# Nanobody mutants against an ArsR family regulator

The target was a DNA-binding transcriptional regulator of the ArsR family, from Pseudomonadota.

Target sequence: MSFDAQRSLTGRQVDEAAGMFSALADPQRLRLLILLAGREASVTELAEAQGEKLSTVSVRLKVLHAARLVGRRREGKSILYHLADDHVLALVASAVEHACENH

Starting nanobody, the first template, numbered sequentially along the chain: QVQLVESGGGLVQPGGSLRLSCAASGFTFRYFIMTWVRQAPGKGPEWIAVIGPFTVEDRTDSTKGRFTISRDNAKNTLYLQMTSLKPEDTALYYCAKIRASGYRLDYRGPGTQVTVSS

Modelled complex:
């Protein structure tokens, strides 16, 4: 029923949360988040790490950005991607920890 | 409340070694990105190394491999192993938790002084 006496979730908020999990469901997008949990990176750096074309990785980053899982900042001529916030970092770290400890 | 406490600094001769420690509390240390930053008098802060939650140990590019950042998630402790120390390494060294949003320092400790001189 209600999750919080001072707060209730709207249909939009539930849809946004579901969108975040949907964006995480792809292993290649999850690998991008895992890379970004260690450092910020450009599309070029991420493409090299995944062994993929820039265009392919750029599409993955667009999906993650639309789901509010990544942000970006300009540094000189480069765009550097990072995890959106500490909630996303904790989500990714917790999920990986769980997967690695359950054989 | 987040608390970060550095130790292990001191006076050391050129070529020497030091191991800095940073004890963390007040957050789930093992989930977060941590860093060592140094600041010498008259200079801006310099990020030495960054370590994410999935890496136990990493060499630093900024010191050409002389320093190694590591973490022990079971002990909530961050380390900086420093070798081949030079006078230009003299600085206040502090650890920090990085805020993923904007990839910036979130909380920092008071620091431990490292002085390299003969």
């Amino acid at each position: 029923m209600s999750f919080d006496a001072q707060r209730s979730l709207t249909g939009r908020q539930v849809d946004e949360a579901a969108g975040m999990f949907s964006a995480l469901a792809d292993p290649q997008r999850l690998r991008l988040l895992i890379l970004l949990a260690g450092r910020e990176a450009s599309v070029t750096e991420l493409a090299e790490a995944q062994g993929e074309k820039l265009s392919t990785v750029s599409v993955r980053l667009k999906v993650l950005h639309a789901a509010r899982l990544v942000g970006r900042r300009r540094e000189g001529k480069s765009i550097l991607y990072h995890l959106a916030d500490d909630h996303v970092l904790a989500l990714v770290a917790s999920a990986v920890e769980h997967a690695c400890e359950n054989h | 409340q987040v608390q970060l406490v550095e130790s292990g600094g001191g006076l050391v001769q050129p070529g020497g070694s030091l191991r800095l420690s940073c004890a963390a509390s007040g957050f789930t240390f093992r989930y977060f990105i941590m860093t060592w930053v140094r600041q010498a008098p008259g200079k801006g802060p310099e990020w030495i190394a960054v370590i994410g939650p999935f890496t136990v140990e990493d060499r630093t590019d900024s010191t050409k491999g002389r320093f190694t950042i590591s973490r022990d998630n079971a002990k909530n402790t961050l380390y900086l192993q420093m070798t081949s120390l030079k006078p230009e390494d003299t600085a206040l060294y502090y650890c920090a938790k990085i805020r993923a949003s904007g990839y910036r320092l979130d909380y920092r400790g008071p620091g431990t002084q490292v002085t390299v001189s003969s």

All structures, and all verdicts on whether an edit helped binding, were computed rather than measured.

## K97L

Lys97 in the binder's CDR3, which formed a salt bridge with target Asp86, was changed to leucine. On this prediction, K97L would make binding weaker. The mutant could not be placed reliably on the target, but leucine has no charge, so the missing salt bridge was the likely cost.

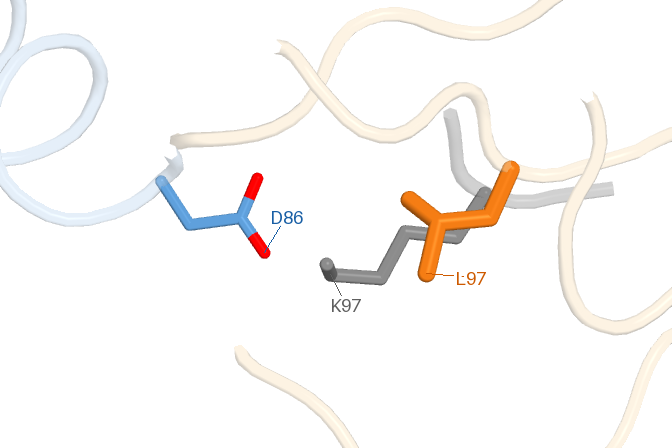
K97L beside target Asp86, with the old side chain gray, the new one orange and target residues blue. Each close-up shows one of several predicted models, with close polar atoms joined by dashes; the text counts only contacts that most of the models share.

## Y103K

Lysine replaced CDR3 Tyr103, which lay against target Arg39, Glu40 and His82. The binder with Y103K was expected to bind less avidly than the template. Its position on the target was uncertain. A flexible, charged chain may have been a poor substitute for a flat ring.

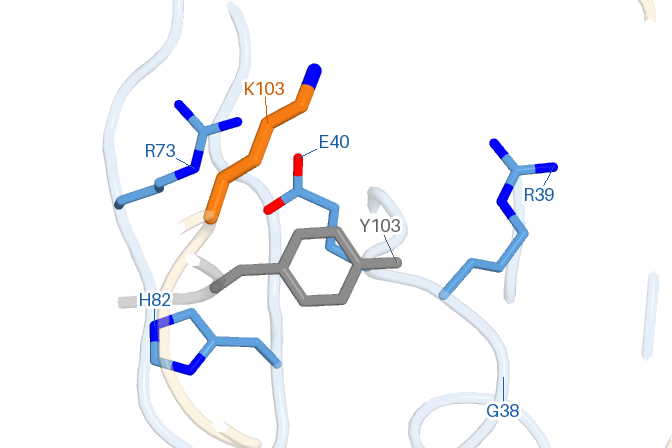
Y103K, laid onto the template's pose, near target Arg39, Glu40 and His82.

## Y103H

The same Tyr103, against target Arg39, Glu40 and His82, became histidine. The Y103H mutant was predicted to bind the target worse. No dependable complex emerged. Histidine is smaller and more polar than tyrosine, which suggested that aromatic character alone was not enough.

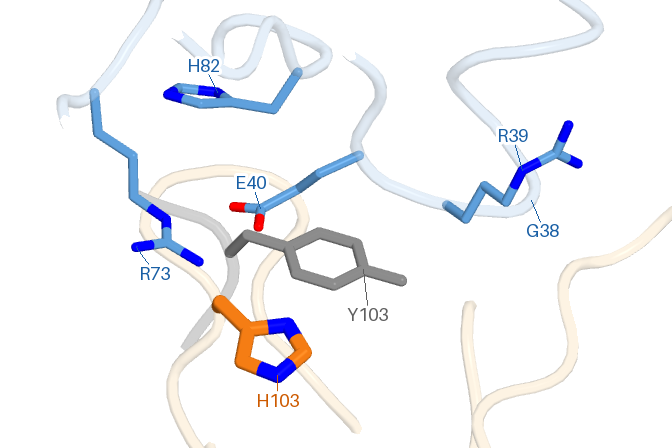
Y103H near target Arg39, Glu40 and His82.

## R99D

CDR3 Arg99, which only grazed target Asp86, became aspartate. As modelled, the R99D mutant probably bound less strongly. Its contacts were unresolved, though a new negative charge near target Asp86 could have been repelled.

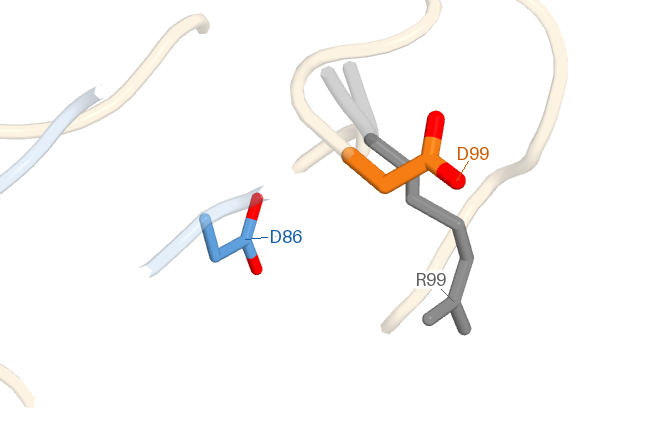
R99D beside target Asp86.

## S101R

Arginine replaced CDR3 Ser101, which rested on target Asp85. Note on S101R: predicted binding went up, and this mutant became the template. Arg101 still rested on Asp85, and the backbone of binder Gly102 gained a hydrogen bond to target His82. A positive side chain plausibly suited this acidic stretch, although no salt bridge appeared in this model.

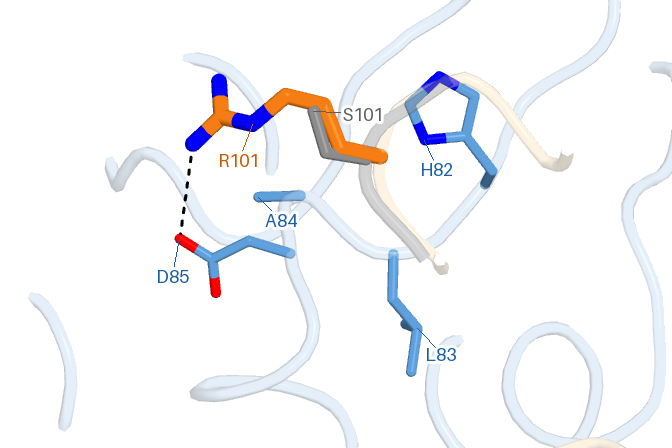
S101R alongside target His82 through Asp85.

## P53L and A100R

CDR2 Pro53, which touched target Ala37 and Leu89, became leucine, and CDR3 Ala100 became arginine. Ala100 had contacted target Leu83, Asp85 and Leu89, its backbone hydrogen-bonded to His82 and Asp86. On this prediction, the pair would make binding far weaker. No trustworthy arrangement was found. Either larger side chain might have crowded a close-fitting site, but their effects could not be separated.

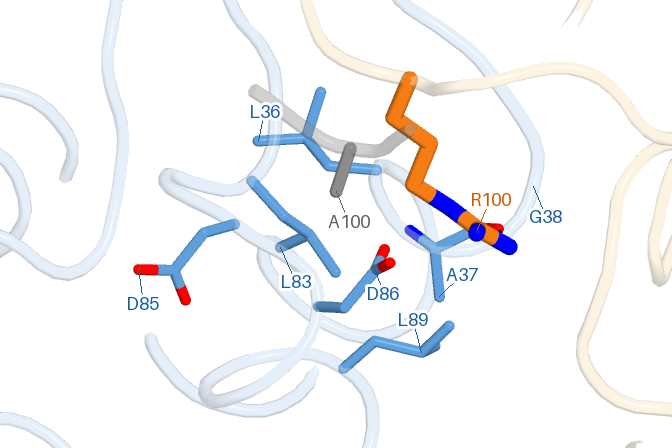
A100R among target Ala37, Leu83, Asp85, Asp86 and Leu89.

## F32S

CDR1 Phe32, which leaned on target Asp86 and Leu89, was shortened to serine. The binder with F32S was expected to bind far more avidly than the template, and replaced it. Ser32 scarcely reached Leu89, and binder Ala100 left target Leu83 and Leu89. However, binder Tyr31, Ile33 and Pro53 gained packing against target Glu97, Gly38 and Ala93, respectively. Removing a bulky ring beside an aspartate may have let the neighboring residues settle closer.

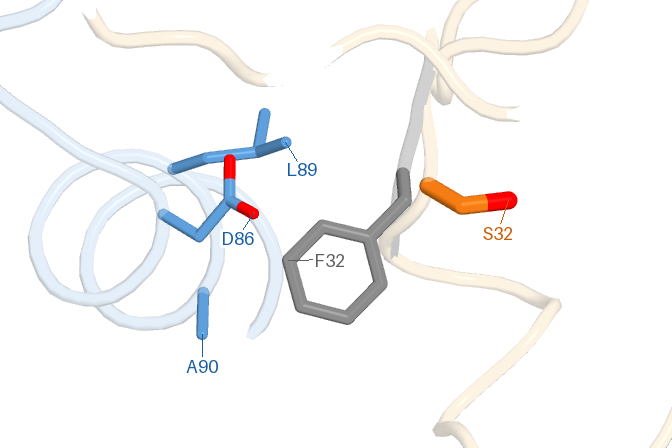
F32S facing target Asp86, Leu89 and Ala90.

## Y103Q

Glutamine replaced binder Tyr103, which now hydrogen-bonded to the backbone of target Gly38 and lay against Arg39 and Glu40. The Y103Q mutant was predicted to bind the target worse. Gln103 kept the packing but not the hydrogen bond. CDR3 contacts also shifted: Gly102 gained a backbone bond to target Glu40, Ala100 lost its bond to target His82, and both Ala100 and Arg101 left target Asp85. The ring may have helped hold the loop in place.

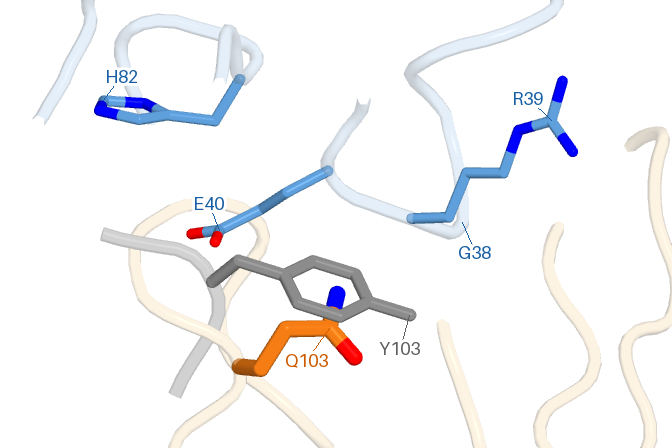
Y103Q near target Gly38, Arg39, Glu40 and His82.

## E57T and Y103F

CDR2 Glu57, in marginal contact with target Arg39, became threonine. Binder Tyr103, bonded to target Gly38 and resting on Arg39 and Glu40, became phenylalanine. As modelled, the double mutant probably bound more strongly, and both edits entered the template. Thr57 only brushed target Gly38 and Arg39, while Phe103 covered Gly38, Arg39 and Glu40 without the hydrogen bond. The tyrosine hydroxyl thus seemed dispensable, though neither edit could be credited alone.

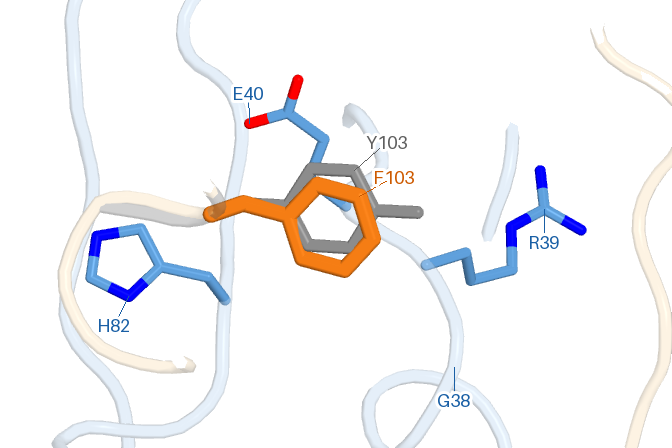
Y103F near target Gly38, Arg39, Glu40 and His82.

## A100V and G102P

In CDR3, Ala100 became valine and Gly102 became proline. Ala100 had sat against target Asp85 and Asp86, its backbone bonded to His82 and Asp86, while the Gly102 backbone bonded to target Arg73 and His82. Note on this pair: predicted binding went down sharply.

Val100 added packing against target Leu83 and Leu89 but lost the His82 bond. Pro102 made no stable contact, and binder Arg101 lost the salt bridge it had by then formed with target Asp85. Proline restricts the backbone and lacks an amide hydrogen, so it may have disrupted the loop's bonding, though valine could have contributed.

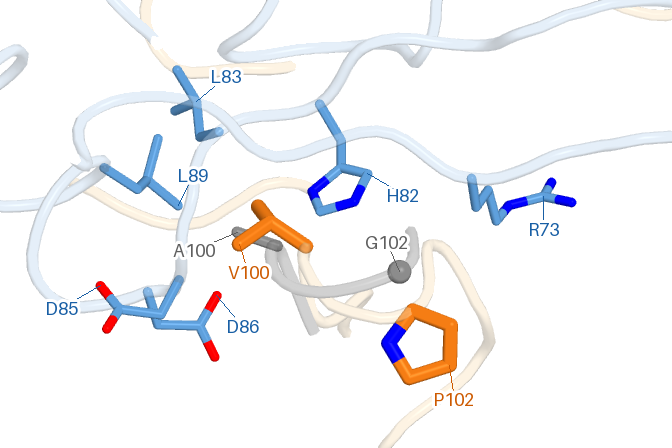
A100V and G102P near target Arg73, His82, Asp85, Asp86 and Leu89.

## R101W

Tryptophan replaced binder Arg101, which contacted target Ala84 and formed a salt bridge with Asp85. On this prediction, R101W would make binding weaker. Trp101 kept only the Ala84 contact. A large neutral ring apparently could not make up for the charge pair.

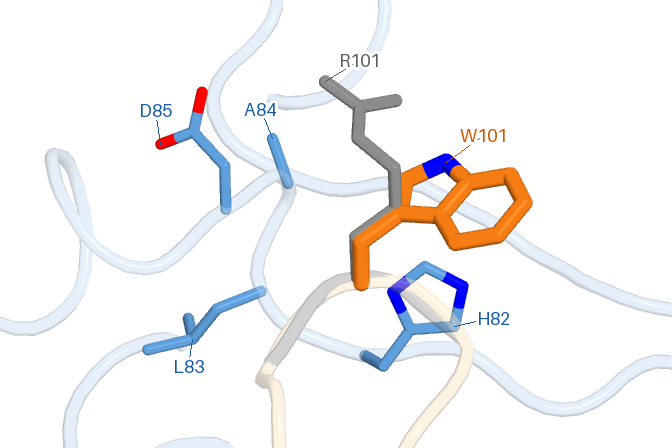
R101W alongside target His82 through Asp85.

## G102Y

Binder Gly102, whose backbone bonded to target Arg73 and His82, became tyrosine. The binder with G102Y was expected to bind about as avidly as the template, which stayed unchanged. Tyr102 kept both bonds and added packing against the same strand residues. Binder Arg101 exchanged its packing against target Ala84 and Asp85 for a hydrogen bond to the Ala84 backbone, so gains and losses may have cancelled.

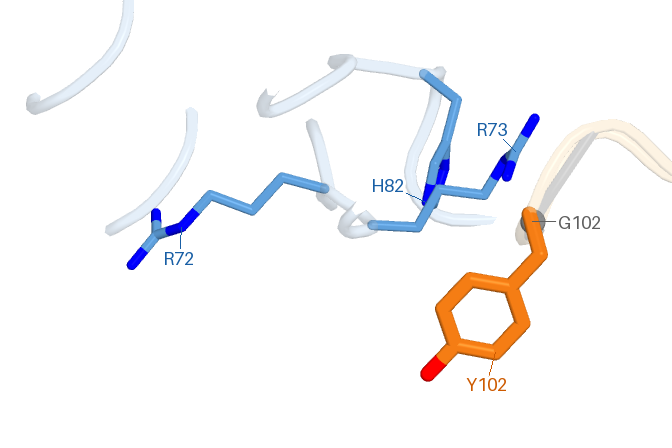
G102Y beside target Arg72, Arg73 and His82.

## R101P

Binder Arg101, touching target Ala84 and paired with Asp85, became proline. The R101P mutant was predicted to bind the target far worse. Pro101 still touched both residues, but the salt bridge was gone, as were the backbone bonds from binder Ala100 and Gly102 to target His82. A distorted loop could explain why proline cost more than tryptophan.

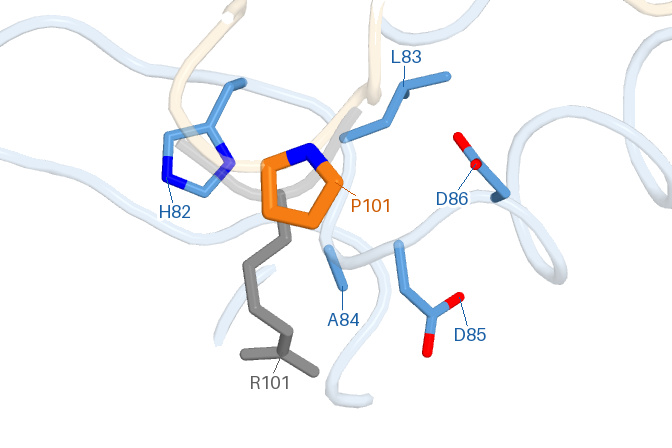
R101P alongside target His82 through Asp86.

## R99Q

Glutamine replaced binder Arg99, at the edge of target Asp86. As modelled, the R99Q mutant probably bound about as strongly, and the template kept arginine. Gln99 was just as peripheral, with some reshuffling of nearby CDR3 packing. Taken with R99D, this suggested that the position needed no positive charge but disfavored a negative one.

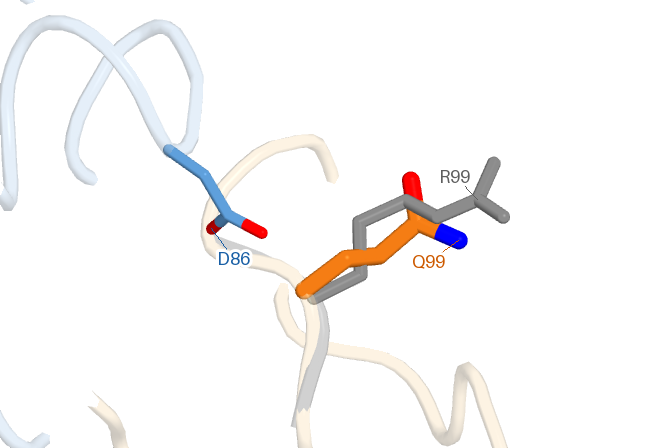
R99Q beside target Asp86.

## G52S

CDR2 Gly52, which lightly touched target Ala37 and Gly38, became serine. Note on G52S: predicted binding stayed roughly level, and the edit was not kept. Ser52 settled against Ala37. Binder Ile33 and Pro53 lost contact with target Gly38 and Ala37, respectively, and binder Ala100 lost its bond to target His82. The new contact may have offset these losses.

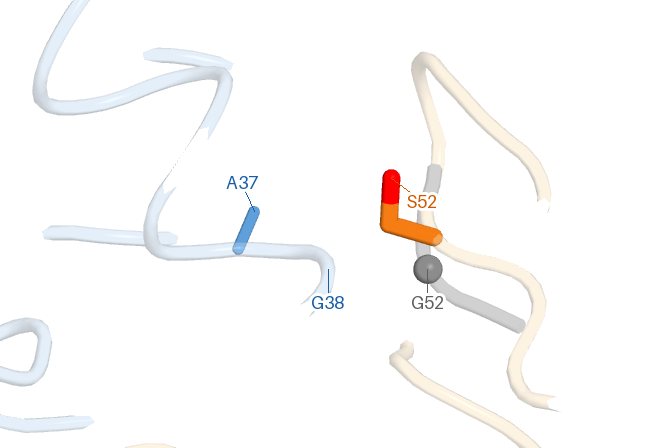
G52S beside target Ala37 and Gly38.

## Y31W and I33N

In CDR1, Tyr31 became tryptophan and Ile33 became asparagine. Tyr31 had lain along target Ala90, Ala93 and Ser94 and hydrogen-bonded to Glu97, while Ile33 contacted target Ala37, Gly38 and Leu89. On this prediction, the pair would make binding weaker. Trp31 reproduced the tyrosine's contacts, whereas Asn33 traded its packing for a hydrogen bond to the backbone of target Ala37. Lost hydrophobic contact seemed the likelier cause, but neither edit was tested alone.

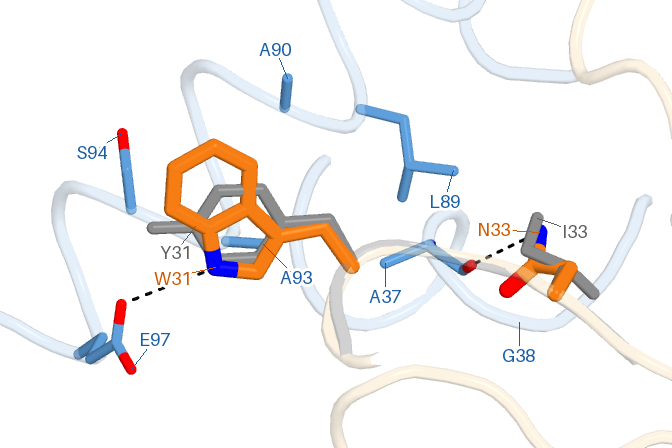
Y31W and I33N facing target Ala37, Leu89, Ala93 and Glu97.

## G52E

Binder Gly52, just within reach of target Ala37 and Gly38, became glutamate. The binder with G52E was expected to bind far less avidly than the template. Glu52 touched Ala37, and the losses elsewhere matched those of G52S, so contacts did not explain the difference. A longer, charged side chain may have been costly to bury there.

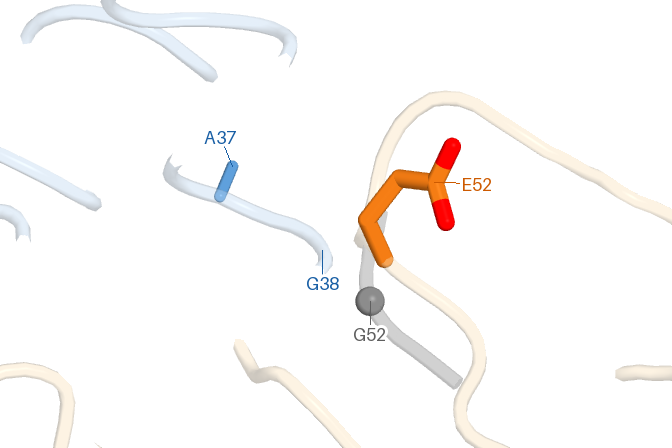
G52E beside target Ala37 and Gly38.

## F32S, E57T, S101R and Y103F together

The best design carried these four edits. It was predicted to bind far better than the starting nanobody, with a confidently modelled interface.

Final sequence: QVQLVESGGGLVQPGGSLRLSCAASGFTFRYSIMTWVRQAPGKGPEWIAVIGPFTVTDRTDSTKGRFTISRDNAKNTLYLQMTSLKPEDTALYYCAKIRARGFRLDYRGPGTQVTVSS

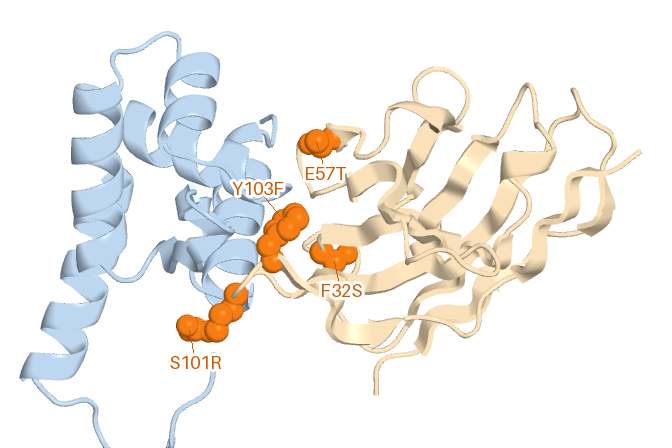
The final complex, with the target pale blue, the binder pale orange and the side chains changed by F32S, E57T, S101R and Y103F as orange spheres.

The predictions favored hydrophobic packing by binder Tyr31, Ile33, Pro53 and Phe54 on the target's helical surface around Ala37, Leu89 and Ala93, with a small serine at binder position 32. They also favored positive side chains opposite acidic ones: binder Lys97 at target Asp86 and binder Arg101 at target Asp85. Binder Arg30 likewise paired with target Glu97, though neither it nor binder Phe54 was varied.

In CDR3, the models favored backbone hydrogen bonds from positions 100 and 102 to target Arg73, His82 and Asp86, and phenylalanine or tyrosine at binder position 103. They tolerated binder Ser52, Gln99 and Tyr102 without gain. They argued against acidic residues at 52 or 99, leucine at 97, tryptophan or proline at 101, and lysine, histidine or glutamine at 103. Larger residues at 53 and 100, proline at 102 and a polar residue at 33 also looked unfavorable, but only on the evidence of paired edits.